The target is ribosome-binding factor A from Bacteroidota, a protein that helps the small ribosomal subunit mature.

Target sequence: MSTTRQNKISRLVQKELSDIFQKNASSLFLGKMVTVTSVRVSPDLSVARVYLSVFPVKDKQEFITHVTSVESQIRYELGKRVRHQLRIIPELAFFIDDSLDYIENIDSLLK

The starting binder, a three-helix miniprotein of 70 residues: SRERMEEIMMFFPIQLVRILQRAKSPEELDRRLDKLIAFIRKKLGGNEEKMNEVLAKVAKYRGIWIEANQ

This is the structural model for those sequences.
């Protein structure tokens, strides 16, 4: 079970990475839509596991390899946004969100 | 508020990608996109600038989906 501090950092990282990916889709991802579905930060706050969903995509492994190859650029942008809130900027490890969750929640959200 | 707006604009792309990944026909795609658009319009509360961004993104990725699934 994660701590309140881990949860706060996870939300902050998710929020800022989501904005970075949306604003840099053309330059970093050739117009692909990349979303951050969740972030899990290690107990010592040194690593953030970042789960991604992407469209369109043919090769999920190739996509993850690419995102990982530009991790330092992404981390640098994250650092600029959160440097006054986090003493240490976590390293980013990227994973494909392979959840089978459907959009059934959209119907409940329309109430 | 600005924070609630930011949350909606983060939520929208996640749901859009899920629809695009899972829809099995153009009819299902449009039905689910219409539901998402209606929800986002309600949450944006008349913010036409942000709503236009949402509609443009839906149109773009709907087009990509149609091309890939013809």
């Amino acid at each position: 079970m994660s701590t309140t501090r881990q949860n706060k950092i996870s939300r902050l990282v998710q929020k800022e990475l989501s904005d970075i990916f949306q604003k840099n889709a053309s330059s970093l991802f050739l117009g692909k839509m990349v979303t951050v579905t969740s972030v899990r930060v290690s107990p010592d706050l040194s690593v953030a596991r970042v789960y991604l969903s992407v469209f369109p995509v043919k090769d999920k492994q190739e996509f993850i390899t690419h995102v990982t190859s530009v991790e330092s650029q992404i981390r640098y942008e994250l650092g600029k946004r959160v440097r006054h809130q986090l003493r240490i900027i976590p390293e980013l490890a990227f994973f494909i969100d392979d959840s089978l969750d459907y959009i059934e929640n959209i119907d409940s959200l329309l109430k | 508020s600005r924070e609630r707006m930011e949350e909606i604009m983060m939520f929208f792309p996640i749901q859009l990608v899920r629809i695009l990944q899972r829809a099995k026909s153009p009819e299902e795609l449009d039905r689910r996109l219409d539901k998402l658009i209606a929800f986002i319009r309600k949450k944006l509360g008349g913010n036409e600038e942000k709503m236009n961004e949402v509609l443009a993104k839906v149109a773009k990725y709907r087009g990509i989906w149609i091309e890939a699934n013809q």

The site on the target spans strand residues M33, T35, T37 and S53 to F55, a helix bearing Q14 and K15, and the C-terminal stretch around Y102 and I106. Binder helix 1 makes most of the starting contacts, while helix 3 covers target M33 and F55. All structures and effects on binding here are computed, not measured.

## Design 1: R2E, P13R, Q15L, R22H

Binder R2 has no stable partner, P13 touches target M33, and Q15 touches target I106. Binder R22 hydrogen-bonds to the target's S99 backbone and lies against L100 and Y102.

The mutations are predicted to strengthen binding, and all four enter the baseline. R13 spans target Q22 and M33, L15 meets target Y102, and H22 meets target I103. Unchanged binder residues R18, I19 and R31 gain target S53, I106 and D107, respectively, suggesting a better seat for the target's C-terminal stretch.

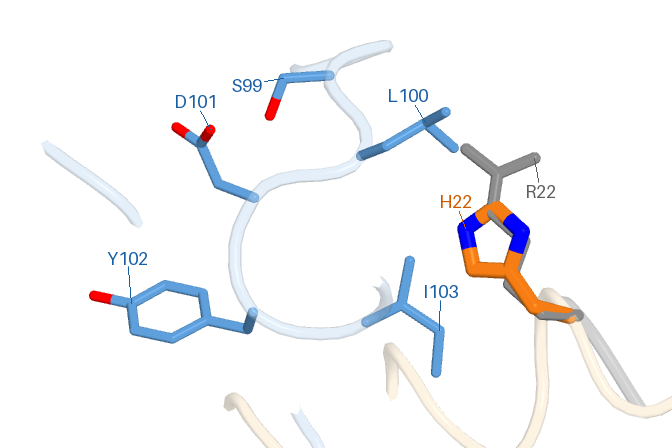
R22H, with the old side chain gray and the new one orange, beside target S99 to I103 in blue. In every panel, a dashed line is a polar contact in that particular model; the discussion ignores those that don't recur across predictions.

## Design 2: R13N, L15Q, H22R, F39L

The outgoing residues contact target Q22 and M33, Y102, I103, and L110, in that order. The modelled interaction gets much weaker. N13 keeps only target M33, R22 moves to target L100, and Q15 and L39 find no lasting partner. Thinner packing at several places probably adds up.

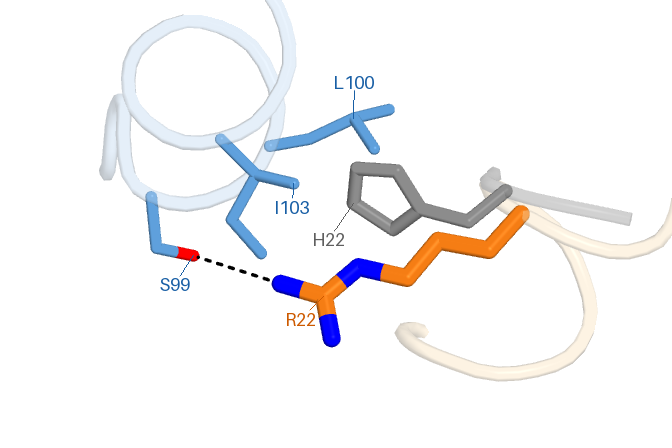
H22R beside target S99, L100 and I103.

## Design 3: M10H, I14L, L16V, K57W

Binder M10 lies along target Q14, K15 and S18, and I14 against target T37 and Y102. Binder L16 and K57 share target M33. Predicted binding falls sharply. The binder cannot be placed reliably, so contacts offer no explanation.

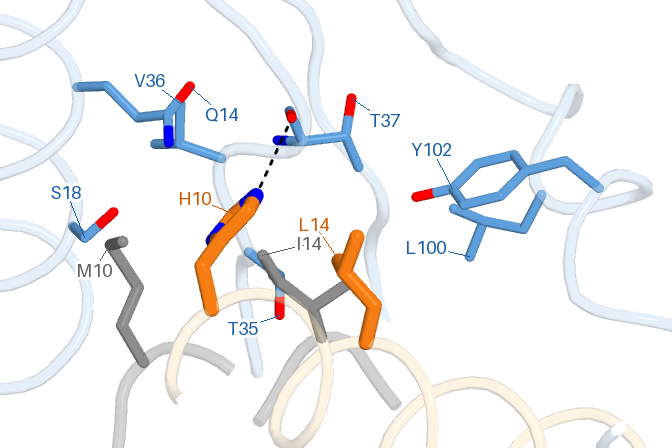
I14L and M10H with target Q14, S18, T37 and Y102.

## Design 4: L15V, H22M, L36H, I64K

Binder L15, H22 and L36 touch target Y102, I103 and L110, respectively, and I64 covers target F55 and P56. This set is predicted to weaken binding. M22 retains target I103, but V15 shifts to target I106, H36 disengages and K64 only grazes the surface. Putting polar side chains into two hydrophobic contacts may contribute.

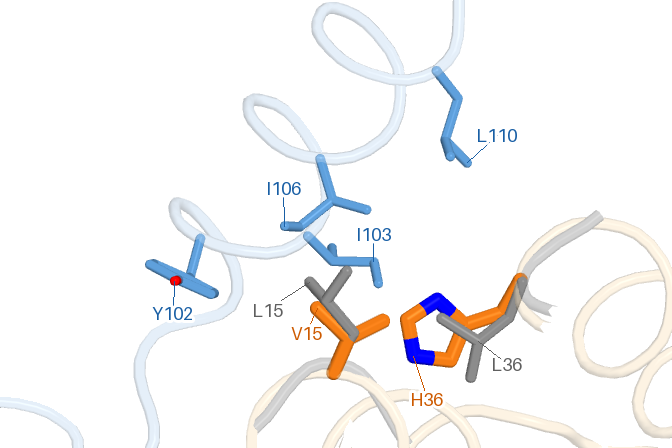
L15V and L36H near target Y102, I103, I106 and L110.

## Design 5: I14Y, L15V

Both outgoing residues touch target Y102, and I14 also meets target T37. The computed interaction becomes far weaker. Y14 keeps target T37 and V15 turns to target I106, so neither holds Y102. Binder R18 also loses its hydrogen bond to target S53. The original aliphatic pair probably fits the target's ring better.

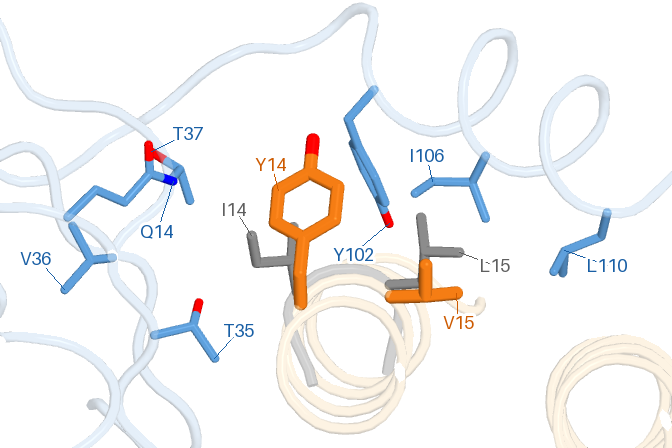
I14Y and L15V with target T37, Y102 and I106.

## Design 6: L15Q, H22R, L33I, Y61E

Binder L15 and H22 contact target Y102 and I103, while L33 has no regular partner. Binder Y61 hydrogen-bonds to the target's G31 backbone and rests on M33 and F55. Binding is predicted to weaken greatly, and no trustworthy complex emerges. A carboxylate beside that hydrophobic patch could be costly, though it is not tested alone.

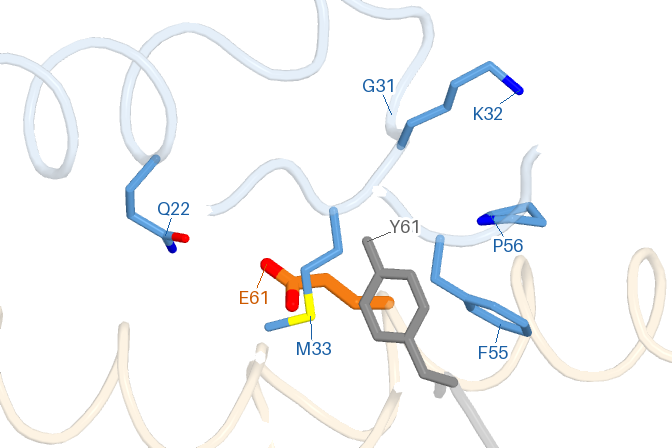
Y61E, laid onto the earlier design's pose, near target G31, M33 and F55.

## Design 7: L15Q, H22R

Only these two positions revert to their starting residues, replacing the side chains against target Y102 and I103. The modelled interaction gets weaker. Q15 has no stable contact, and R22 turns to target L100 and Y102. The contacts that binder R18, I19 and R31 gained in design 1 disappear. L15 and H22 therefore seem to support the wider interface, although their separate shares are unknown.

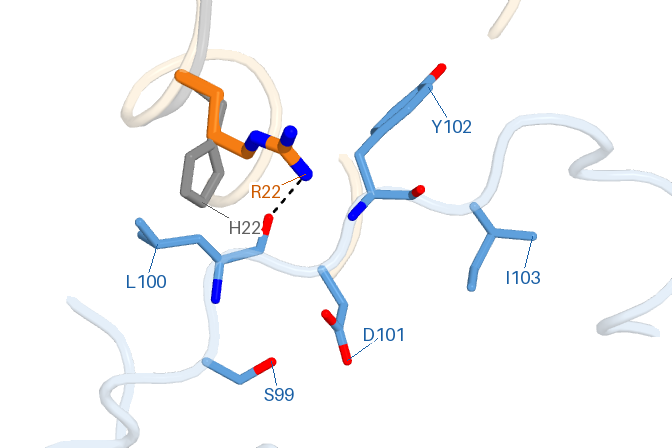
H22R alongside target S99 to I103.

## Design 8: K35Y, L36M

Binder K35 forms a salt bridge with target D107, and both outgoing residues touch target L110. The pair is predicted to weaken binding. Y35 still reaches L110, but M36 only brushes it. Target D107 loses its bridges to binder positions 35 and 31, so poorer charge pairing is a likely factor.

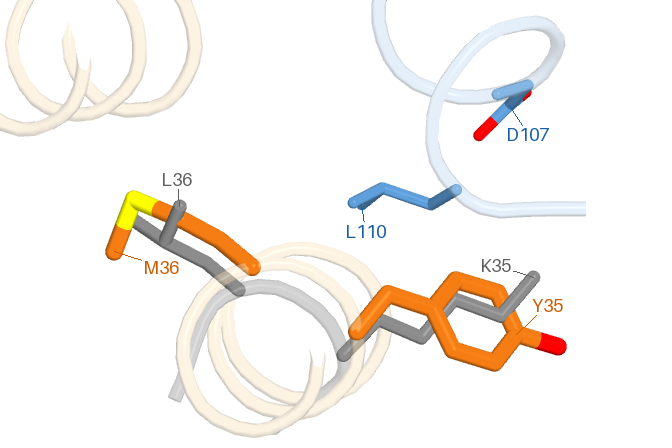
K35Y and L36M beside target D107 and L110.

## Design 9: E7W, I14L, V17M, R31K

Binder E7 and R31 form salt bridges with target K15 and D107. I14 touches target T37 and Y102, and V17 nestles among target M33, T35, S53 and V54.

A large loss of binding is predicted. Both bridges go, and L14 trades target Y102 for T35. M17 reaches more strand residues, yet binder L15, R18 and K57 lose contacts, so its extra length may disturb the fit.

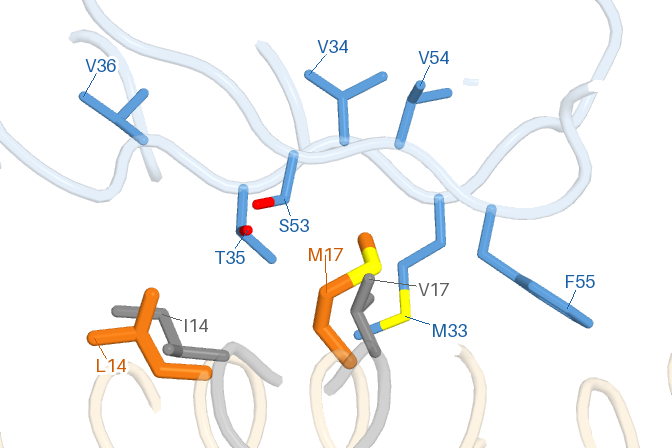
V17M and I14L against target M33 to V36 and S53 to F55.

## Design 10: K35Y, I64W

Binder K35 engages target D107 and L110, and I64 sits on target F55 and P56. Modelled binding weakens. Y35 again lacks the salt bridge. W64 spreads over target G31 to M33 and P56, while binder K57 and Y61 lose contacts nearby. The lost charge or crowding by the indole could be responsible.

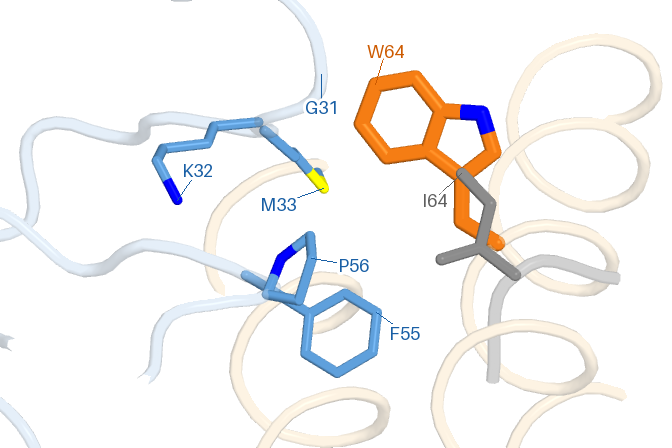
I64W among target G31, K32, M33, F55 and P56.

## Design 11: E6D, R13Y, L15Q, H22R

Binder E6 lies near the like-charged target D19. R13 touches target Q22 and M33, and L15 and H22 touch target Y102 and I103. The result is a weaker predicted interaction. D6 meets target K15, Y13 keeps both partners, and Q15 hydrogen-bonds to the target's I103 backbone. However, binder I19, R31 and R32 lose contacts with target I106 and D107, partly echoing design 7 and suggesting the same reversions are at work.

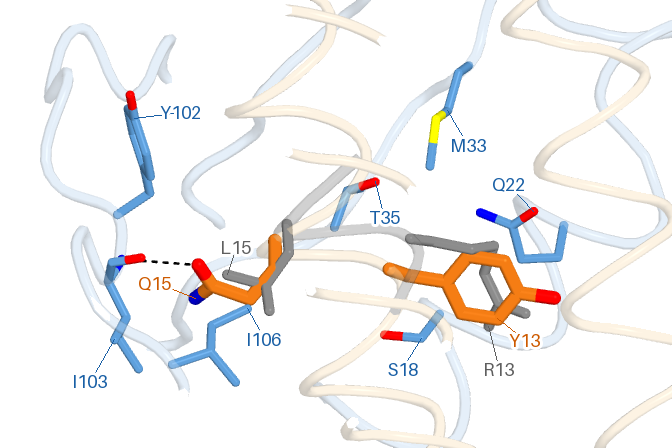
R13Y and L15Q with target Q22, M33, Y102 and I103.

## Design 12: D34G, K42R

Neither outgoing residue, both on binder helix 2, touches the target consistently. The pair is predicted to strengthen binding and joins the baseline. R42 hydrogen-bonds to the backbone of the target's terminal K111, while G34 stays without a partner. Arginine's longer reach is a plausible reason, but an indirect effect of glycine cannot be excluded.

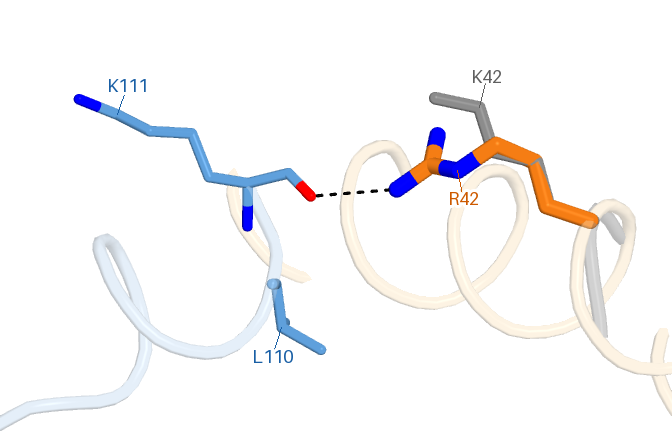
K42R beside target L110 and K111.

## Design 13: R32L, F39K

Binder R32 leans on target I106 and pairs with D107, and F39 touches target L110. The modelled interaction gets weaker. L32 contacts target I106 and L110 without the salt bridge, and K39 bonds to the target backbone at L109 and K111. Binder F11, I14 and L15 all lose target Y102, suggesting that the C-terminal stretch settles less favorably.

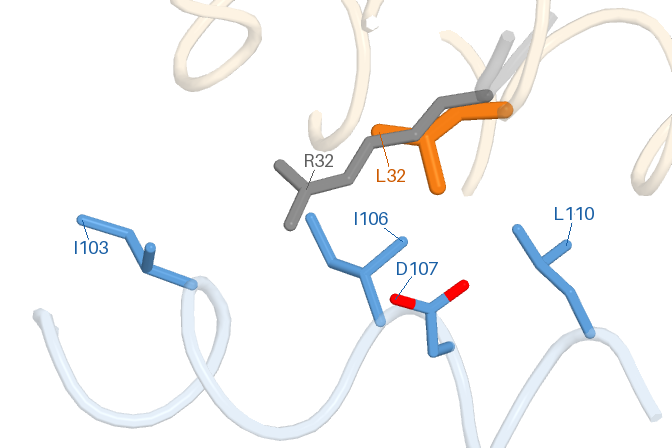
R32L near target I103, I106, D107 and L110.

## Design 14: L20E, R42K

Binder L20 rests against target F55, and R42 bonds to the target's K111 backbone. Predicted binding drops steeply, leaving the binder's placement uncertain. Earlier baselines docked with K42, so the likelier cause is a charge placed against F55's nonpolar ring.

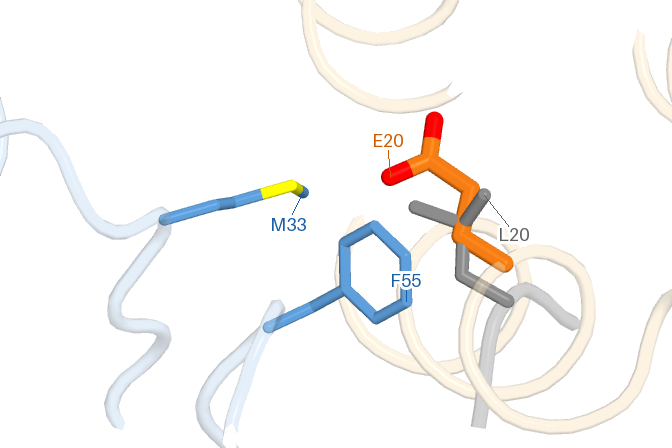
L20E beside target M33 and F55.

## Design 15: E28H, Y61M

Binder E28 has no persistent contact, while Y61 covers target M33 and F55 and bonds to the G31 backbone. Predicted binding is essentially unchanged, and the baseline stays. M61 keeps both hydrophobic contacts without the hydrogen bond, and binder I64 loses target F55. Nonpolar cover at position 61 thus appears to matter more than the hydroxyl.

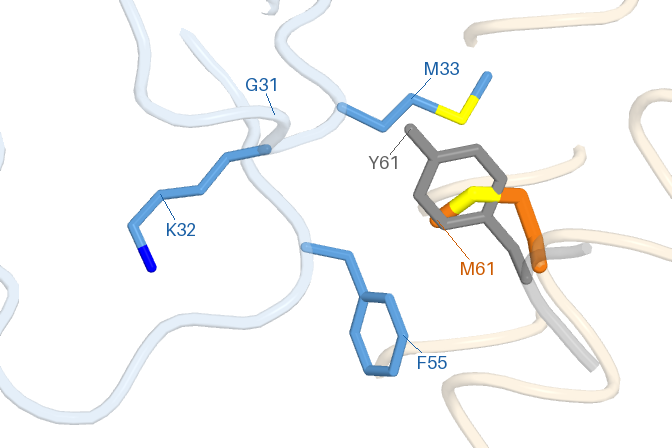
Y61M with target G31, K32, M33 and F55.

## Design 16: I14F, R18S, H22F, K35I

Binder R18 hydrogen-bonds to target S53 and the D101 backbone, and forms a salt bridge with D97. I14 touches target T37 and Y102, H22 target I103, and K35 target D107 and L110.

These mutations are predicted to weaken binding severely. F14 keeps its partners and F22 shifts to target D98 through L100. S18 loses the polar network, I35 loses the salt bridge, and binder F11 and L15 leave target Y102. Removing the two positive charges probably contributes.

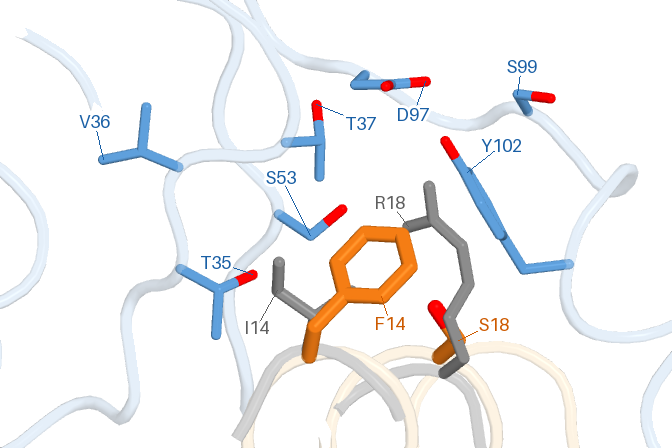
R18S and I14F near target T37, S53, D97 and Y102.

## The best design and what the target wants

Design 12 is the best overall, with far stronger predicted binding than the start. It carries R2E, P13R, Q15L, R22H, D34G and K42R.

Final sequence: SEERMEEIMMFFRILLVRILQHAKSPEELDRRLGKLIAFIRRKLGGNEEKMNEVLAKVAKYRGIWIEANQ

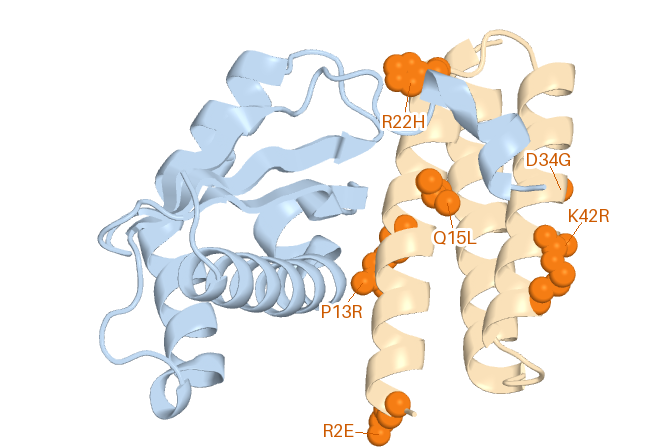
The final complex, with the target pale blue, the binder pale orange and side chains that differ from the start as orange spheres.

The predictions favor a hydrophobic face on binder helix 1: L16, V17 and L20 over the target's strands, F11, I14 and L15 around target Y102, and I19 against target I106. Binder R18 and Q21 add polar anchors, and L15 with H22 is preferred to glutamine with arginine.

On helix 2, they favor positive residues at 31, 32 and 35 facing target D107, nonpolar ones at 36 and 39 against target L110, and arginine at 42 reaching the target's terminus. On helix 3, either tyrosine or methionine at 61 can cover target M33 and F55.

The predictions argue against acidic residues beside target F55, extra bulk at binder positions 14, 17 and 64, and changes that release target Y102 or D107. Because every design changes several residues, these single-position preferences remain inferences.